# Shaping a minibinder for a Roadblock/LAMTOR2 domain

A phenylalanine projects from a helix of the target, a Roadblock/LAMTOR2 domain-containing protein from Nitrososphaerota. It shares the binding site with aliphatic and polar side chains and a loop bearing another phenylalanine.

Target sequence: MSRPQADPETRKYKEKCNSILAISPRIRYAGIMNRFGRTLAGGLRKGVVPLLKQDEARNEYFIEATRNQLRKNFERSIGKTEYTFTENEKVKILTIASEEHFYYITMEKDTPANEVARIIEEARKLVR

Starting binder, a helical protein of 63 residues: GLRKLSKKSHKLYKDLFVILARAKGMTIKQAKDYIKEFAKQFDITEENMKQLQKEVAEELKKN

Here is the predicted structure of the unmutated complex.
């Protein structure tokens, strides 16, 4: 049995996620979400065990999506959000805003600061 | 399959929708429409969607 071939947009999103994962072995997950936080494409690096359960991850993405919508109220004053970096005790999280989507990228907690900076710059180039 | 919301998820979504609707100046109809679209995107049961709509509308009517 074979699955129906994904439409061009879904294939494009999956390829983008794979390109992001390829930036560094320190990246755990790369995903693309719509403006509600629904996952359009995403994947864990081979061998990575997710830290969030499925429902927890859905809630996390909705929280990020809601934050993005609320912050649009300030765009006239401080401009559009470009990215957000959140350092958690167990994981580093990068979100990159795009037109109708956002990217959700996680990194190992022990990723060195200069590698974090490199990942941010490279991922932003791929998003553009 | 349709997703039945846990108590924690339901409270989170209600609180965030109220915050969003107030910040955006949404009418009750606009808020209910937004929740309906969210429910489609997240495969939320019609029962949970209607309860969220009701609770958010009630909060938006308060001062």
């Amino acid at each position: 049995m074979s699955r129906p071939q994904a439409d061009p947009e879904t294939r494009k999103y999956k390829e983008k996620c794979n390109s992001i994962l390829a930036i560094s072995p320190r990246i755990r997950y790369a995903g693309i979400m719509n403006r509600f936080g629904r996952t359009l494409a995403g994947g864990l690096r081979k061998g990575v065990v997710p830290l969030l359960k499925q429902d927890e991850a859905r809630n996390e993405y909705f929280i990020e999506a809601t934050r993005n919508q609320l912050r649009k109220n300030f765009e006239r004053s401080i401009g559009k959000t470009e990215y957000t970096f959140t350092e958690n005790e167990k994981v580093k999280i990068l979100t990159i805003a795009s037109e109708e989507h956002f990217y959700y990228i996680t990194m190992e907690k022990d990723t060195p600061a200069n590698e974090v900076a490199r990942i941010i710059e490279e991922a932003r180039k791929l998003v553009r | 399959g349709l997703r039945k919301l846990s108590k924690k998820s339901h409270k989170l979504y209600k609180d965030l929708f109220v915050i969003l609707a107030r910040a955006k100046g949404m009418t009750i109809k606009q808020a209910k429409d937004y929740i309906k679209e969210f429910a489609k995107q997240f495969d939320i049961t019609e029962e949970n969607m209607k309860q969220l709509q009701k609770e958010v509308a009630e909060e938006l009517k308060k001062n």

All structures and outcomes here come from computation, not experiment. Each candidate is made from the current lead, initially the starting binder, and its mutations carry forward only if it improves on that lead.

## 1. Y13M+F17A

The predicted effect of Y13M+F17A is strongly unfavorable for binding. In binder helix 1, both original rings touch target F62, and Y13 hydrogen-bonds to target N59. The candidate cannot be placed reliably on the target, plausibly because these contacts are lost.

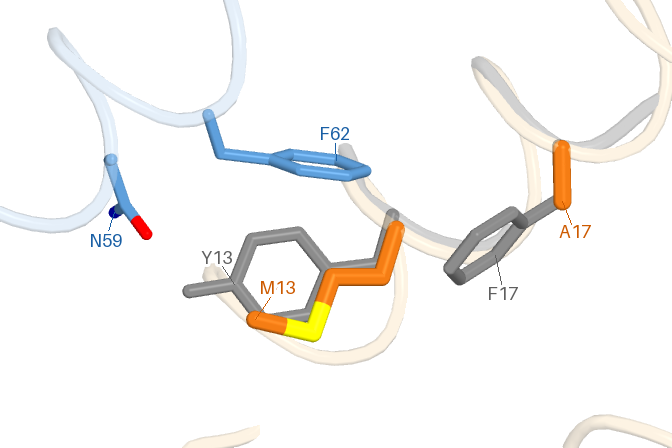
Y13M+F17A near target N59 and F62, with old side chains gray, new ones orange and target residues blue. The close-ups each come from a single predicted structure, whose polar contacts are dashed; only those that persist from model to model count as bonds in the text.

## 2. F42L

F42L, in binder helix 2, is predicted to disfavor binding. The phenylalanine spans target F36, G37, R38, R58 and F62, whereas leucine reaches only F36 and R38. It apparently gives up surface without adding anything in return.

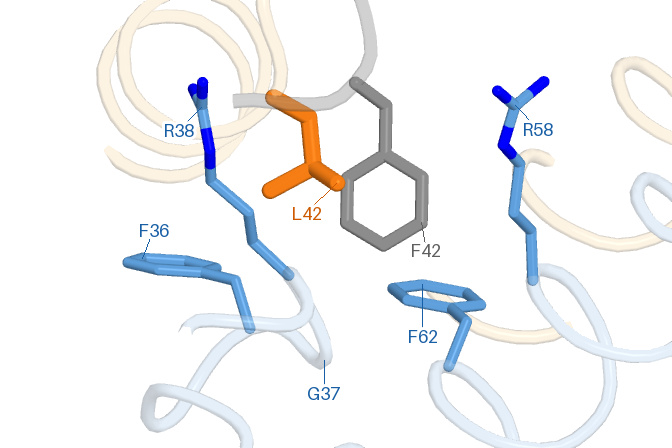
F42L beside target F36, G37, R38, R58 and F62.

## 3. L12Y+L20V

The computed outcome of L12Y+L20V is a large loss of binding. In helix 1, binder L12 rests against target N59 and I63, and binder L20 against target L70. No dependable bound arrangement emerges; tyrosine may be too bulky, valine too short, or both.

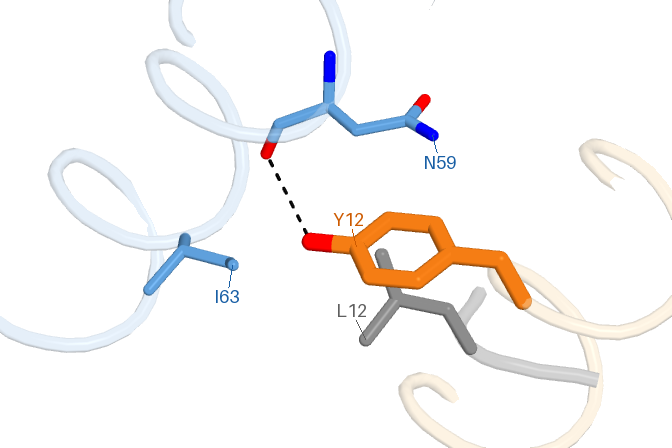
L12Y beside target N59 and I63.

## 4. F42Q

The model says F42Q strengthens the interface. Glutamine trades the ring's broad packing for hydrogen bonds to the backbone of target F36 and G37. Target R38 also gains a backbone hydrogen bond with binder Q41 and a salt bridge with binder D43. Loops often leave backbone groups exposed, which may explain why an amide suits this position better than leucine. This candidate becomes the current lead.

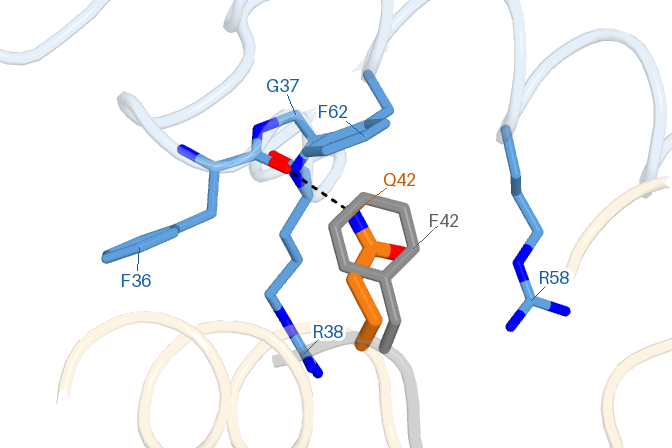
F42Q beside target F36, G37, R38, R58 and F62.

## 5. L16Q+F17V

For this binder, L16Q+F17V is expected to hinder binding. In helix 1, Q16 keeps leucine's contacts with target F62, I63 and T66 and adds a hydrogen bond to T66, while binder V17 only grazes target F62. Burying an amide or thinning the packing may cost more than the new bond returns.

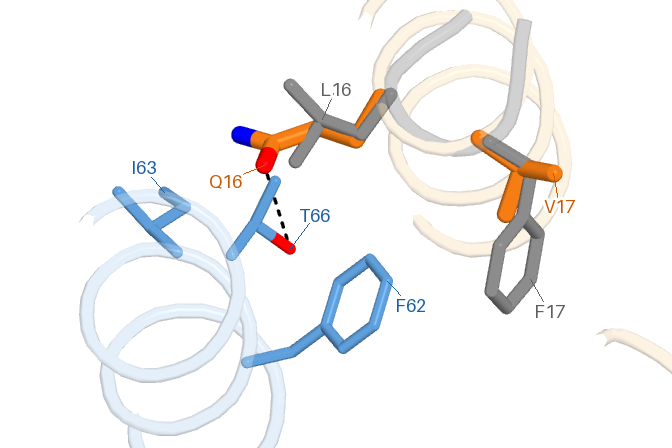
L16Q+F17V near target F62, I63 and T66.

## 6. Q41H

The modelled effect of Q41H is unfavorable for binding. Histidine in helix 2 retains contact with target F36 and the backbone bond with target R38, but loses the hydrogen bond to target N34. That loss seems to outweigh a new salt bridge from binder E37 to target R35 and new contact between binder Q42 and target R38.

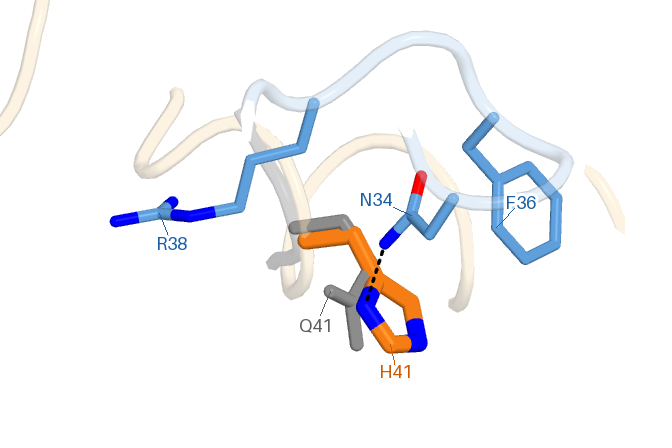
Q41H beside target N34, F36 and R38.

## 7. Y34F

Y34F, in binder helix 2, is predicted to disfavor binding. Removing the hydroxyl leaves the ring against target F36, so the contacts do not explain the decline.

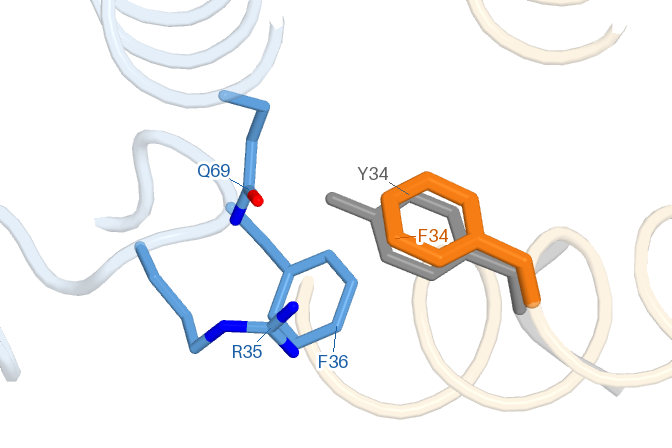
Y34F near target R35, F36 and Q69.

## 8. K24I+D43N

The computed outcome of K24I+D43N is a large loss of binding. Binder K24, in helix 1, hydrogen-bonds to target N73 and the backbone of target Q69; isoleucine merely brushes N73. In a binder loop, neutral N43 gives up the salt bridge to target R38. Either loss could contribute.

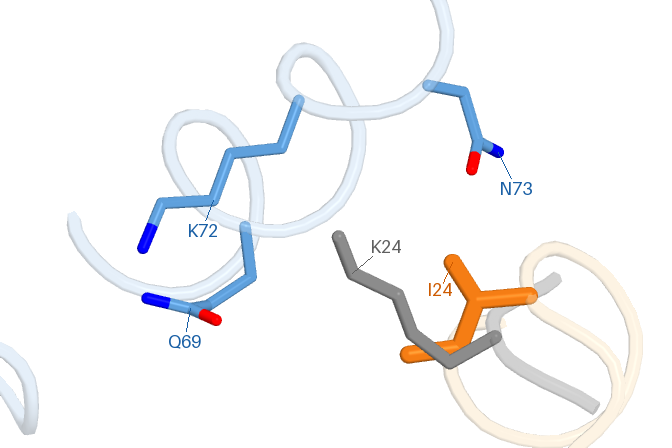
K24I beside target Q69, K72 and N73.

## 9. G1M+K24N

The model says G1M+K24N weakens the interface. Binder position 1 makes no lasting target contact before or after. Binder N24 still bonds to target N73 but no longer to the Q69 backbone, and binder A23 loses its backbone bond to N73. Asparagine may lack lysine's reach, although it is not tested alone.

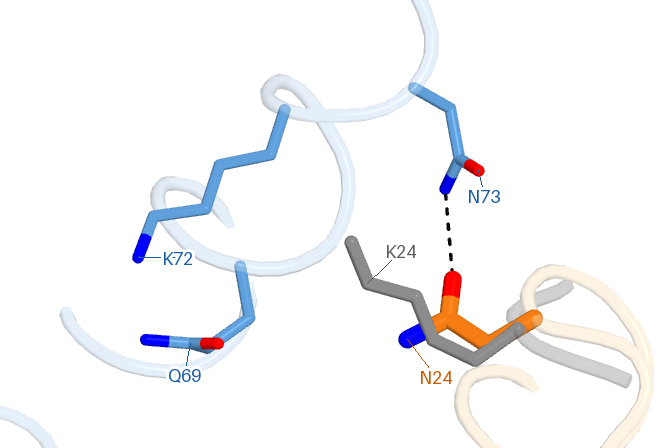
K24N beside target Q69, K72 and N73.

## 10. F17V+Y34F

For this binder, F17V+Y34F is predicted to help binding. V17 maintains contact with target F62, and binder F34 now touches F62 as well as target F36. Y34F alone fares worse on the same lead, as does F17V with L16Q, so the benefit appears to depend on the pairing. Perhaps the smaller valine makes room for the ring to approach F62. Both mutations join F42Q in the current lead.

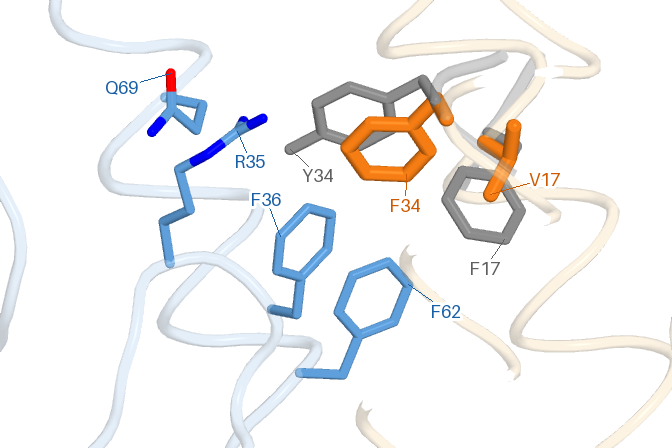
F17V+Y34F near target R35, F36, F62 and Q69.

## 11. L16F+K24Q

The predicted effect of L16F+K24Q is strongly unfavorable for binding. F16 meets target F62, I63 and T66 as leucine does, but binder V17 loses F62, possibly through crowding. Binder Q24 only skims target Q69, without lysine's hydrogen bonds to Q69 and N73.

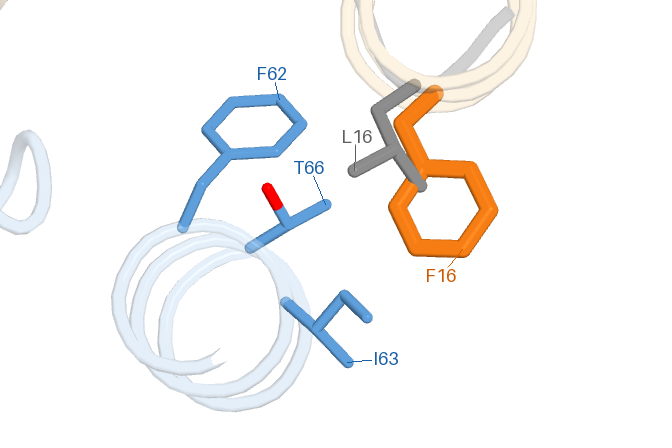
L16F beside target F62, I63 and T66.

## 12. L20P+K24R

L20P+K24R, in binder helix 1, is computed to disfavor binding strongly. P20 loses leucine's contact with target L70, and R24 exchanges lysine's hydrogen bonds for glancing contact with target T66 and L70. Binder I19 and A23 also let go of target L70 and N73, respectively, consistent with proline distorting the helix. New polar contacts from binder Q42 and D43 to target R58 do not compensate.

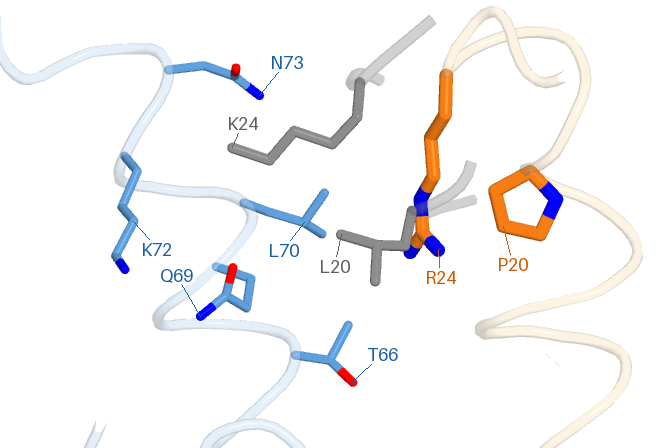
L20P+K24R near target T66, Q69, L70, K72 and N73.

## 13. L2K+M49K

The predicted outcome of L2K+M49K is a gain in binding. Neither binder position, 2 in a loop or 49 in helix 3, holds a target contact before or after, and the salt bridge from binder D43 to target R38 disappears. The contacts therefore leave the gain unexplained. Both lysines enter the current lead.

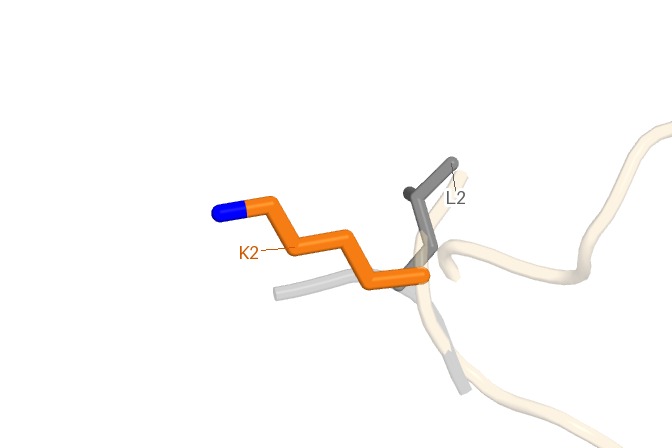
L2K, with no target residue near enough to draw.

## 14. K24D+Q41Y

The model says K24D+Q41Y greatly weakens the interface. D24 bonds to target N73 but loses target Q69, while Y41 keeps target F36 but loses target N34 and R38. Binder V17 and F34 also leave target F62, and binder A23 loses its bond to N73, suggesting a wider shift in fit.

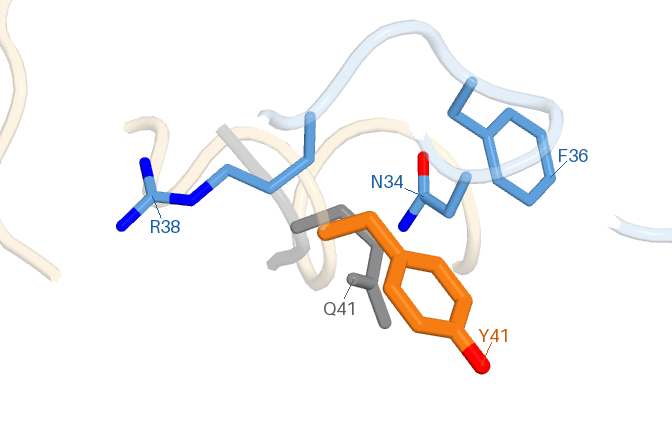
Q41Y beside target N34, F36 and R38.

## 15. R3N+F34L

For this binder, R3N+F34L is expected to hinder binding severely. Binder R3, in a loop, forms a salt bridge with target D55 and lies against target R58 despite their like charges. Binder F34 spans target F36 and F62. With both the charge and the ring removed, the model finds no convincing complex, so their contributions cannot be separated.

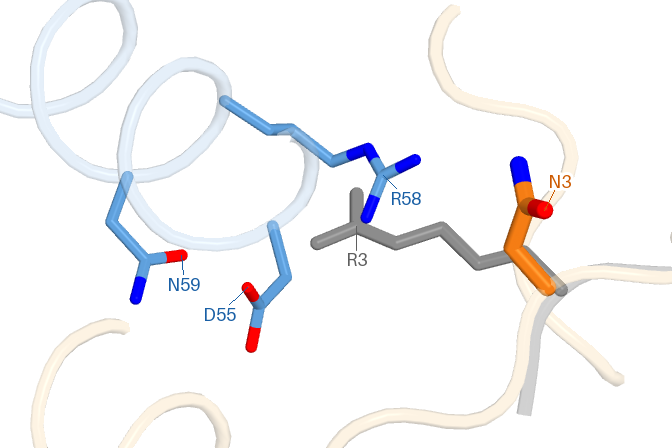
R3N near target D55, R58 and N59.

## 16. S9D

The modelled effect of S9D is unfavorable for binding. Serine in helix 1 hydrogen-bonds to target D55 and N59. Aspartate keeps the N59 bond but puts a negative charge beside D55. Repulsion may explain why binder R3 loses its salt bridge to D55 and binder L12 leaves target I63.

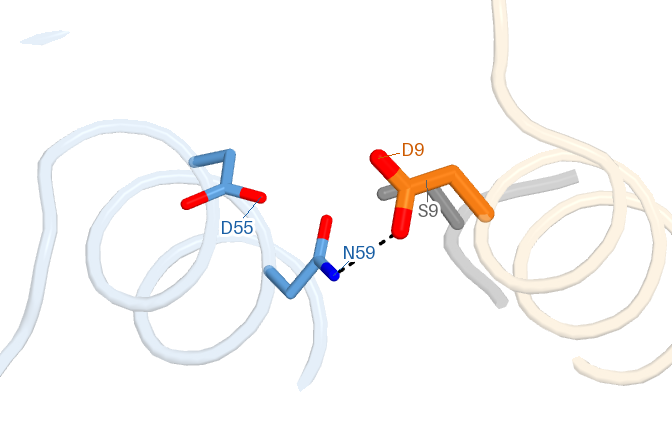
S9D beside target D55 and N59.

## What this target wants from a binder

The best design is candidate 13, which carries L2K+F17V+Y34F+F42Q+M49K and is predicted to bind far better than the starting binder.

Final sequence: GKRKLSKKSHKLYKDLVVILARAKGMTIKQAKDFIKEFAKQQDITEENKKQLQKEVAEELKKN

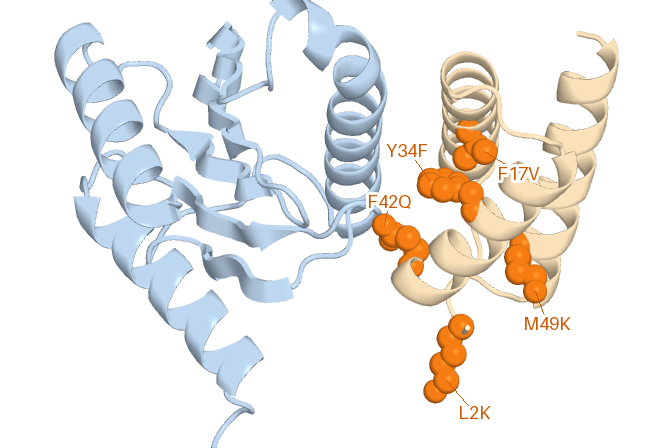
The final complex, with the target pale blue, the binder pale orange and side chains that differ from the start as orange spheres.

The predictions favor a hydrophobic center. Binder L12, Y13, L16 and V17 cover the patch around target F62 and I63, while binder I19 and L20 meet target L70. Aromatic rings at binder positions 34 and 38 bridge target F36 and F62, with F34 favored when paired with the small V17.

Around this center, they favor well-matched polar groups. Binder Q41 bonds to target N34, and binder Q42 to the backbone of target F36. Binder K24 reaches target N73 and the Q69 backbone. A small, neutral S9 on the binder serves target D55 and N59, while binder R3 complements the charge of D55.

The predictions argue against an acid at binder position 9, histidine at 41 and leucine at 42. With less certainty, because the mutations come in pairs, they also discourage replacing binder K24, putting proline in helix 1, resizing that helix's interface leucines or making them polar, and removing the rings at binder positions 13 and 34.